Substitutions in a minibinder directed at a bacterial Rrf2 family regulator

The target was an Rrf2 family transcriptional regulator from Bacteroidales.

Target sequence: MLTNPTRYGLIACRYLAWGWHYGVWLNAPEIAERYRINVRALSPALLRLVQAGILHSRVGGPKPGYMLSRDPAEIPMLEVVRALEGTFRMDCCRTVLPNVQCQCEADNCRVCGVFRDILDELRSRLSGVSLEDHAATEEFLPTYWGGGKILQTNKIEYLV

Starting binder sequence: ESEKERRRLRRLIKPLKKMIPVVRAAAEQGNAEAAELLATFQKRLPEFKRRLRDAGDDDEDFRRVLQ

Binding was never measured; every structure and effect described here came from computational prediction.

(1) The first mutant changed the binder's alanine 26 to phenylalanine, at a first-helix position with no steady hold on the target. The binder bearing this substitution was predicted to perform like the starting sequence, which remained the working design. The new ring lay against the target's Trp145, but this added aromatic contact brought no evident benefit.

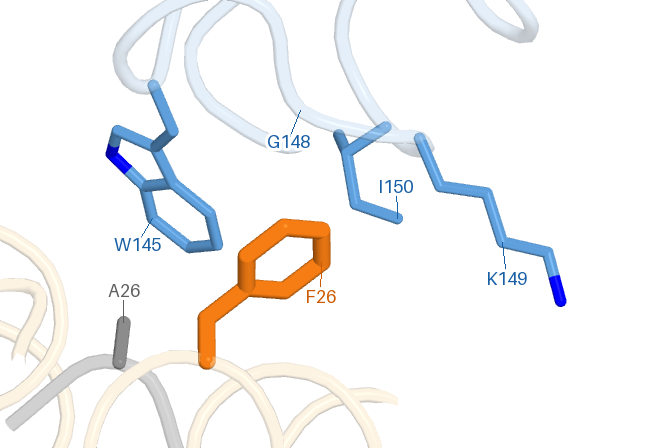
The substitution of alanine 26 to phenylalanine near the target's Trp145, with the old side chain gray, the new one orange and target residues blue. These views use one predicted model apiece and draw its polar contacts as dashes; the text goes by what most predictions agree on, which may be fewer bonds.

(2) Two first-helix substitutions were combined, arginine 8 to lysine and valine 22 to glutamine. Arg8 had formed salt bridges with the target's Asp71 and Glu132, while Val22 had grazed its Leu151 and Thr153. Next to the working design, this mutant was predicted to bind better, and it was carried forward. The binder shifted, leaving Lys8 only lightly touching the target's His21 and Glu132, and Gln22 without a steady partner. These sparser contacts did not explain the gain, and neither substitution could be credited alone.

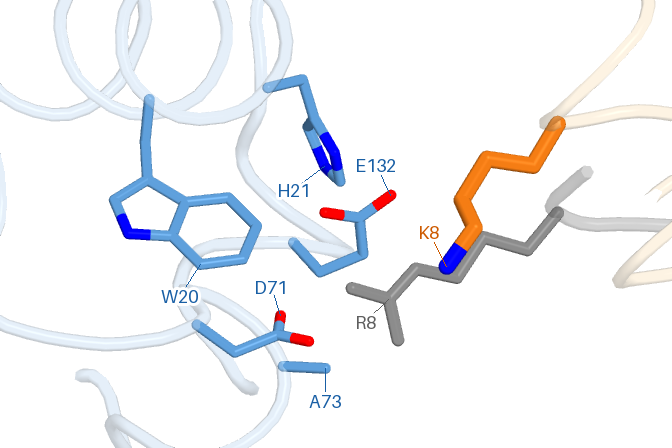
Arginine 8 to lysine, with the target's His21, Asp71 and Glu132.

(3) Leucine 16, which rested against the target's Tyr22 from the first helix, was changed to phenylalanine. With this substitution in place, the target was predicted to be engaged far worse than by the working design, and the change was discarded. The complex could not be modelled reliably, so no new contacts could be assigned. The space beside Tyr22 may suit a flexible aliphatic side chain better than a larger, rigid ring.

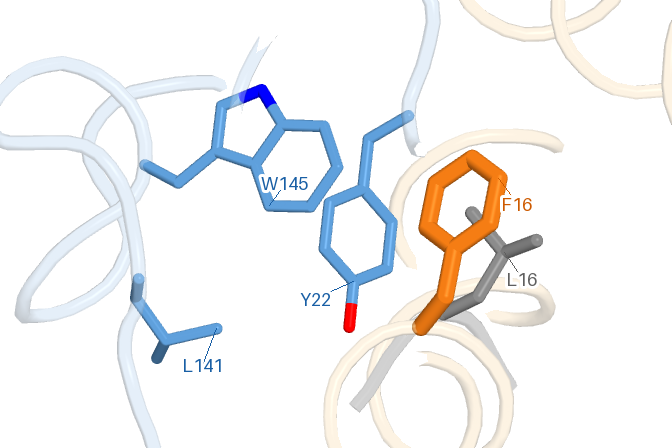
Leucine 16 to phenylalanine, with the target's Tyr22, Leu141 and Trp145.

(4) In the second helix, leucine 37 was changed to threonine and arginine 44 to lysine. Leu37 had contacted the target's Val24 and Trp145; Arg44 had lain against its Tyr22 and hydrogen-bonded to the backbone of its His21. In simulations of the complex, this mutant was predicted to bind about as favorably as the working design, which was retained. In a shifted pose, Thr37 kept only Trp145 and Lys44 only Tyr22. The binder's Met19 gained contacts with the target's Trp18 and Tyr22, perhaps offsetting the losses.

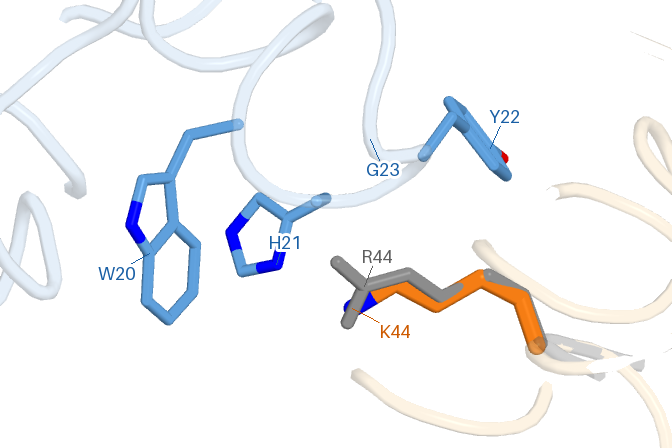
Arginine 44 to lysine, with the target's Trp20, His21, Tyr22 and Gly23.

(5) Alanine 32, which brushed the target's Pro62 from the start of the second helix, was changed to valine. By the model's reckoning, the mutant was a weaker binder than the working design, and it was set aside. Val32 met Pro62 more fully, but the neighboring binder residue Glu33 lost its salt bridge to the target's Lys63. That bridge had also disappeared in mutant 4 without net cost, so the poor fit of a β-branched residue in a helix was another possible cause.

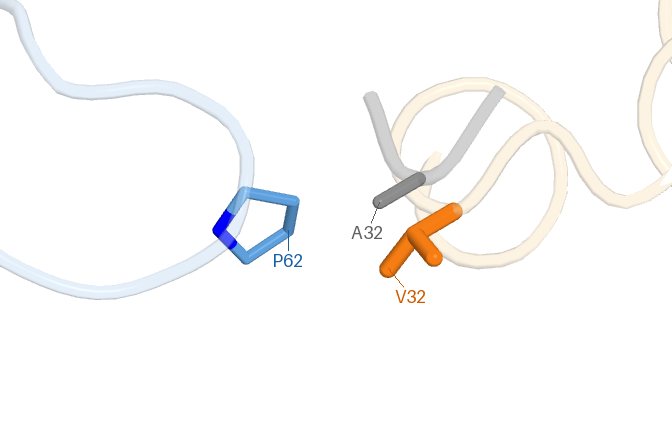
Alanine 32 to valine, with the target's Pro62.

(6) Leucine 37, the second-helix residue lying against the target's Val24 and Trp145, was changed to asparagine. The binder bearing Asn37 was predicted to outperform the working design and replaced it. Asn37 itself only skimmed the target's Gly23 and Val24, but the binder resettled: its Lys8 met the target's Glu132, its Arg11 formed a salt bridge with the same glutamate, and its Met19 reached the target's Tyr22. The benefit probably came from this better seating of the first helix.

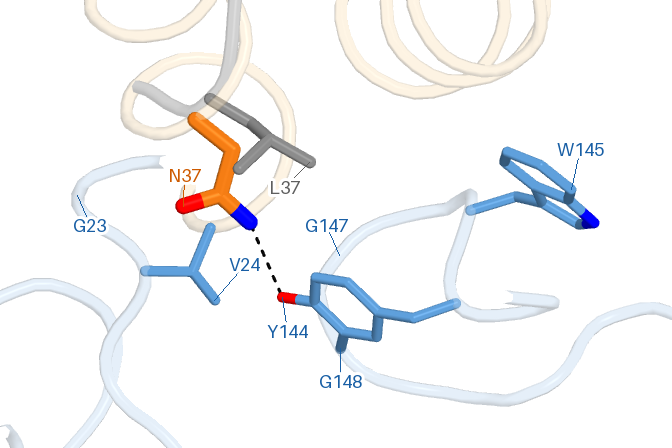
Leucine 37 to asparagine, with the target's Gly23, Val24 and Trp145.

(7) This mutant combined methionine 19 to glutamate, glutamine 22 to valine and arginine 24 to glutamate in the first helix with threonine 40 to isoleucine in the second. Met19 had contacted the target's Tyr22, Pro142 and Trp145, and Thr40 its Gly23; the other two had no steady partners. Predicted binding was far worse than for the working design, which was kept. Ile40 still met Gly23, but Glu19 merely grazed the target's Thr143, and the binder's Phe41 left Tyr22 as the pose moved. A charge facing a nonpolar patch was a plausible cause, although it was not tested alone.

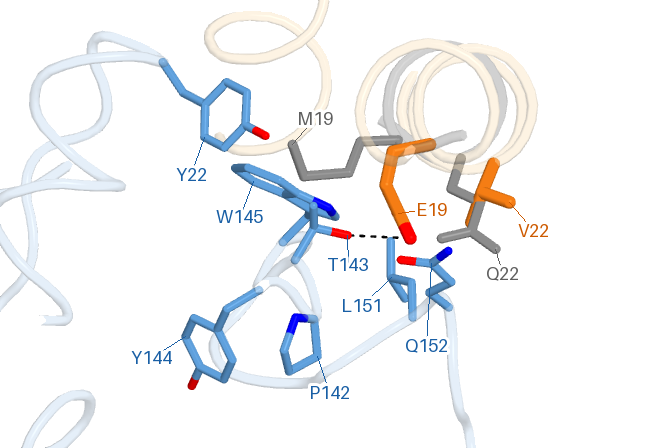
Methionine 19 to glutamate and glutamine 22 to valine, with the target's Tyr22, Pro142, Thr143 and Trp145.

(8) Lysine 43, a second-helix residue with no lasting target contact, was changed to glutamine. With Gln43 in place, the target was predicted to be engaged about as well as by the working design, and the lysine was kept. The glutamine also found no partner, suggesting that charge here mattered little to the interface.

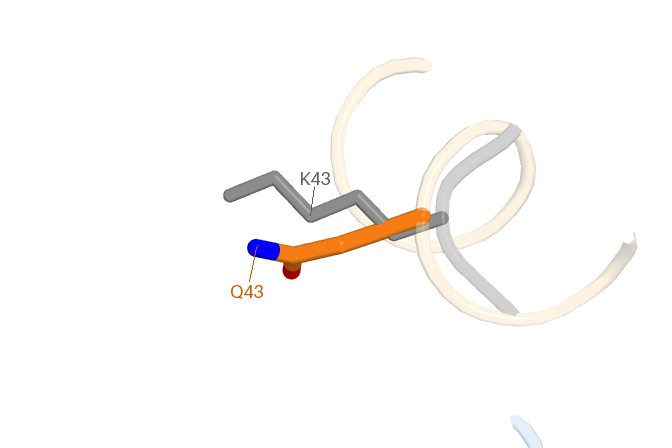
Lysine 43 to glutamine, with no target residue near enough to be drawn.

(9) Valine 65, which sat in the third helix away from the target, was changed to leucine. In simulations, the mutant was predicted to bind about as favorably as the working design and was not adopted. Leu65 likewise stayed clear of the target, and a new contact between the binder's Ala26 and the target's Tyr144 made no apparent difference.

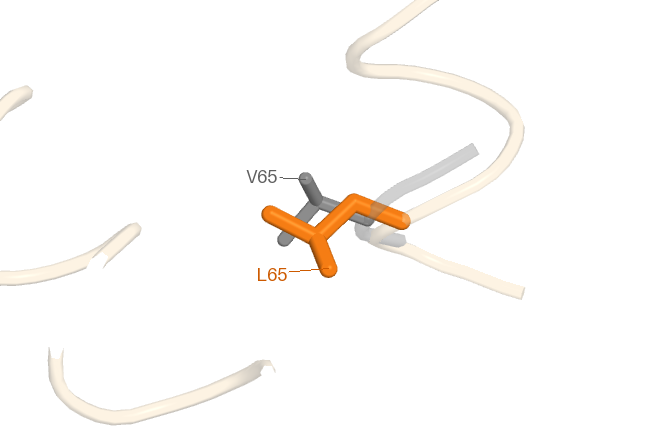
Valine 65 to leucine, with no target residue within drawing range.

(10) Glutamine 22 was changed to threonine and glutamate 33 to tyrosine. Gln22 had lacked a steady partner, whereas Glu33, in the second helix, had formed a salt bridge with the target's Lys63 while lying near the like charge of its Glu30. The model rated this mutant a weaker binder than the working design, and it was dropped. Tyr33 hydrogen-bonded to the target's Lys63 and Trp25 backbone, and Thr22 brushed its Pro142. However, the pose shifted and the binder's Arg11 and Leu12 both left the target's Trp18, which may have outweighed the local gains.

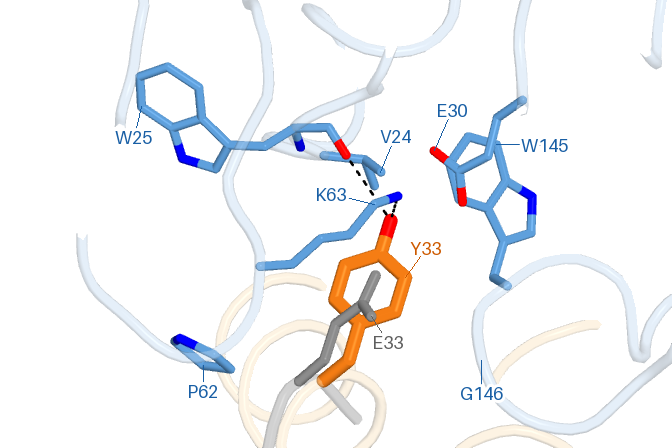
Glutamate 33 to tyrosine, with the target's Trp25, Glu30, Lys63 and Gly146.

(11) Arginine 11 to tyrosine was combined with three second-helix substitutions: alanine 34 to tyrosine, glutamate 36 to isoleucine and asparagine 37 to threonine. Arg11 and Glu36 had formed salt bridges with the target's Glu132 and Arg58, respectively; Ala34 and Asn37 had made only glancing contacts. The mutant was predicted to underperform the working design by a wide margin and was discarded. Tyr11, Tyr34 and Ile36 lay against the target's Glu138, Gly147 and Pro62, respectively, but both bridges vanished, as did one between the binder's Lys4 and the target's Asp133. Losing this charge pairing probably contributed, though no single substitution could be blamed.

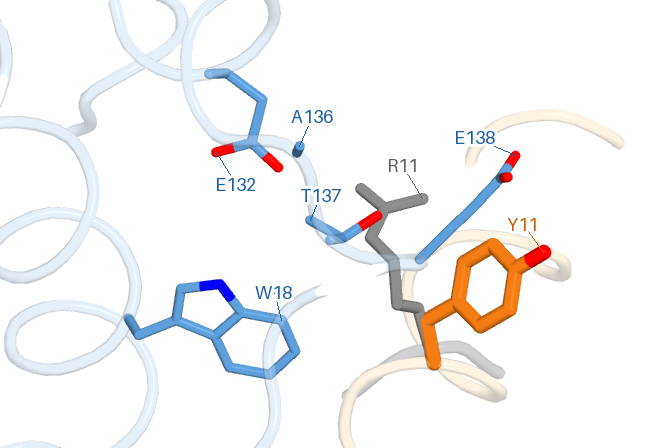
Arginine 11 to tyrosine, with the target's Trp18, Glu132, Ala136 and Glu138.

(12) Arginine 44, which reached from the second helix to hydrogen-bond with the backbone of the target's Trp20 and His21, was changed to glutamine. Next to the working design, this mutant was predicted to bind far worse, and the arginine stayed. Gln44 bonded to the backbone of His21 and Tyr22 instead, and the binder's Phe48 lost contact with His21. Since lysine had been tolerated in mutant 4, albeit alongside another substitution, a long, positively charged side chain seemed to matter, perhaps because it complemented the backbone carbonyls at the end of this target helix.

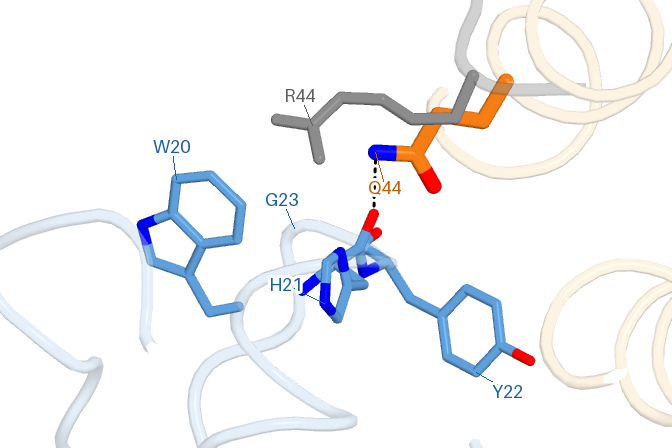
Arginine 44 to glutamine, with the target's Trp20, His21, Tyr22 and Gly23.

(13) The next mutant carried alanine 26 to glycine, asparagine 31 to aspartate, glutamate 33 to valine and valine 65 to leucine. Ala26 and the loop residue Asn31 had grazed the target's glycine-rich loop, Glu33 had lain between its Lys63 and Glu30, and Val65 had touched no target residue. The target was predicted to be engaged better than by the working design, and all four substitutions were carried forward. Asp31 hydrogen-bonded to the target's Tyr144 and Gly147 backbone, while Val33 nestled against its Pro62, Lys63, Gly146 and Gly147. Gly26 brushed Tyr144, and Leu65 remained distant. A closer grip on the loop and relief of repulsion from Glu30 were plausible reasons, but the contributions could not be separated.

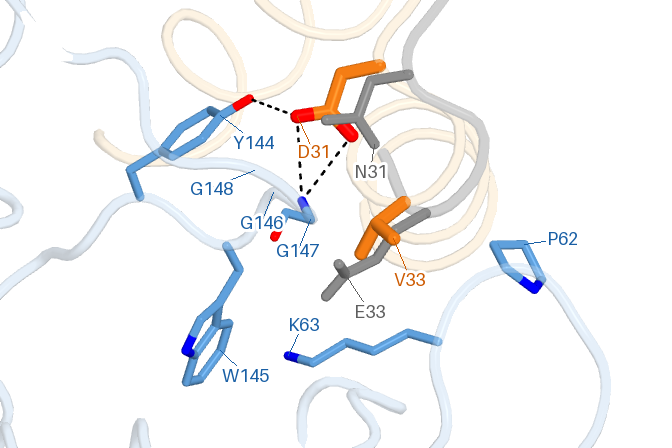
Glutamate 33 to valine and asparagine 31 to aspartate, with the target's Pro62, Lys63, Tyr144, Gly146 and Gly147.

(14) In the first helix, glutamine 22 was changed to lysine and glycine 26 to phenylalanine. Both had lightly touched the target's Tyr144, and Gln22 also its Thr143 and Ile156. In simulations, the mutant was predicted to bind less favorably than the working design and was not kept. Lys22 only skimmed Thr143, Phe26 met the target's Leu151, and the binder's Pro15, Lys18 and Met19 lost contacts with the target's Phe140 and Pro142. Phe26 had been harmless in mutant 1, so the cost may have come from the lysine or from crowding in the altered interface.

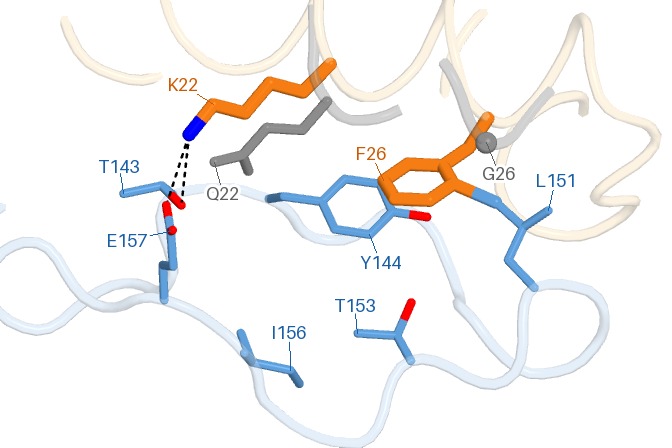
Glutamine 22 to lysine and glycine 26 to phenylalanine, with the target's Thr143, Tyr144, Leu151 and Ile156.

(15) Two positions were returned to their starting residues, aspartate 31 to asparagine and asparagine 37 to leucine. Asp31 had hydrogen-bonded to the target's Tyr144 and Gly147, and Asn37 by now bonded to the backbone of its Trp145. By the model's reckoning, this was a weaker binder than the working design, which stood. Asn31 held no steady contact, and Leu37 again lay against the target's Val24 and Trp145 in a shifted pose. The result suggested that this stretch of target favored hydrogen bonding over added hydrophobic contact, although the two reversions could not be weighed separately.

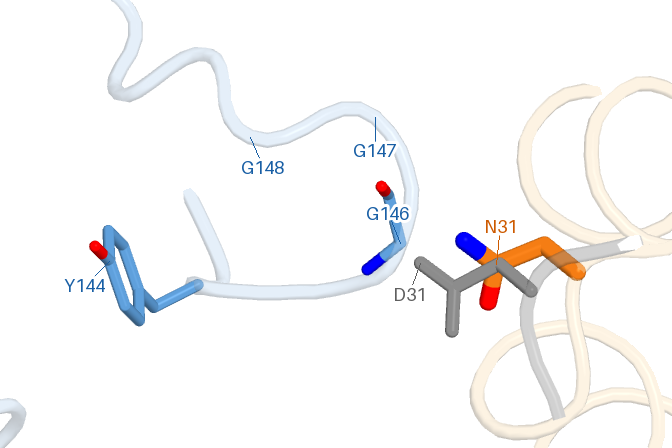
Aspartate 31 to asparagine, with the target's Tyr144, Gly146, Gly147 and Gly148.

(16) Valine 23, which lay against the target's Tyr144 from the first helix, was changed to serine, and asparagine 37, bonded to the target's Trp145 backbone, to glutamine. The binder bearing both was predicted to underperform the working design, and neither was retained. The new residues made only faint contacts, and the binder's Arg11 lost its salt bridge to the target's Glu132. Serine may have been too small and polar to cover Tyr144, or glutamine too long to place its amide for the backbone bond.

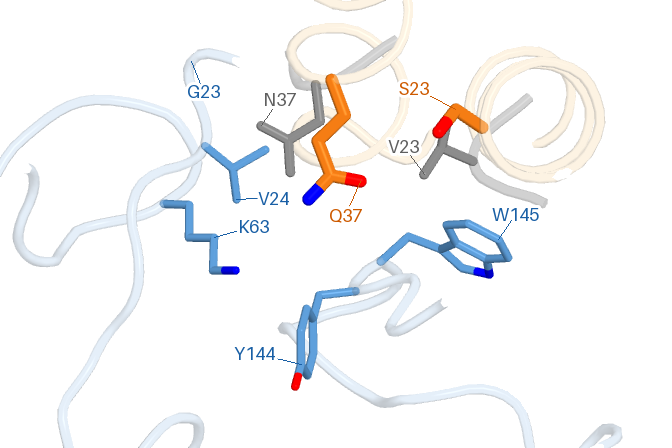
Asparagine 37 to glutamine and valine 23 to serine, with the target's Val24, Lys63, Tyr144 and Trp145.

(17) Leucine 16 to alanine, lysine 18 to isoleucine, glutamine 22 to aspartate and phenylalanine 41 to glutamine were introduced together. Leu16 and Phe41 had met the target's Tyr22 from separate helices, with Phe41 also covering its Val24 and Trp145; Lys18 had contacted its Pro142, and Gln22 had made only light contacts. Predicted binding was far worse than for the working design, and the mutant was discarded. Ala16 scarcely reached Tyr22, while Gln41 bonded to that residue's backbone but lost Val24 and Trp145. Ile18 and Asp22 found other partners. Thinning the hydrophobic cover around Tyr22 was a likely, though unisolated, cause.

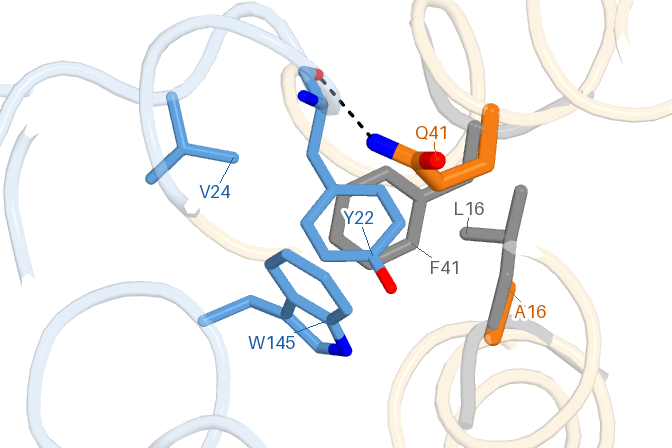
Phenylalanine 41 to glutamine and leucine 16 to alanine, with the target's Tyr22, Val24 and Trp145.

(18) In the first helix, lysine 14 was changed to histidine and leucine 16 to tyrosine. Lys14 had no steady target contact, and Leu16 had rested on the target's Tyr22. With both substitutions in place, the target was predicted to be engaged worse than by the working design, which was left unchanged. His14 found no partner. Tyr16 still met Tyr22, but the binder's Leu12 lost that contact and its Met19 left the target's Phe140 and Pro142. Together with mutant 3, this suggested that a ring at position 16 crowded its neighbors.

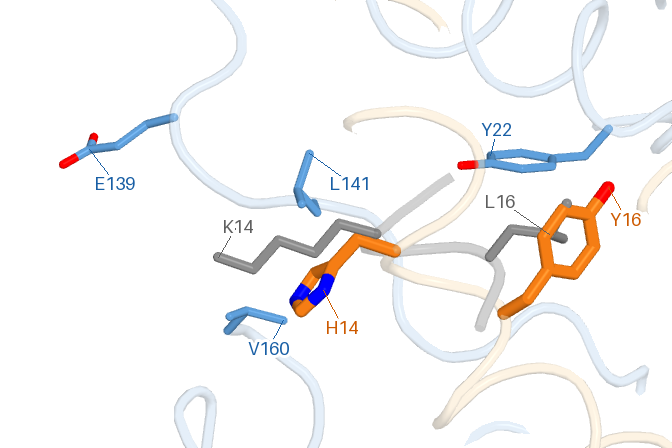
Leucine 16 to tyrosine and lysine 14 to histidine, with the target's Tyr22, Glu139 and Leu141.

The best design overall was mutant 13, which was predicted to bind far better than the starting sequence, through a confidently modelled interface. It differed from the start in carrying Lys8, Gln22, Gly26, Asp31, Val33, Asn37 and Leu65.

Final binder sequence: ESEKERRKLRRLIKPLKKMIPQVRAGAEQGDAVAAENLATFQKRLPEFKRRLRDAGDDDEDFRRLLQ

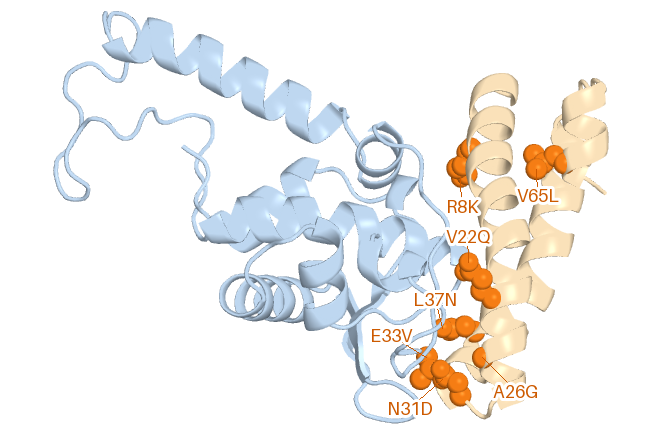
The whole final complex, with the target pale blue, the binder pale orange and the side chains that differ from the start shown as orange spheres.

The predictions favored a hydrophobic center built around the target's Tyr22, supplied by the binder's Leu12, Leu16, Met19, Phe41 and Phe48, with Met19 and Phe41 also reaching the target's Trp145. Along the target's loop from Tyr144 to Gly147, they favored short hydrogen-bonding residues at binder positions 31 and 37, with compact nonpolar ones at 23 and 33. Binder position 44 appeared to need a long, basic side chain directed at the backbone of the target's Trp20 and His21. At the edges, the favored design paired its Lys4, Arg11 and Glu36 with the target's Asp133, Glu132 and Arg58, respectively, whereas binder positions 43 and 65 tolerated the changes tried.

The clearest things to avoid, according to the predictions for single substitutions, were phenylalanine at binder position 16, glutamine at 44, valine at 32 and leucine rather than asparagine at 37. Combined mutants also argued, less directly, against polar residues at 19 or 41 and against removing the salt bridges at the edges. Throughout, a new local contact counted for little in the predictions unless both binding helices stayed well seated on the target.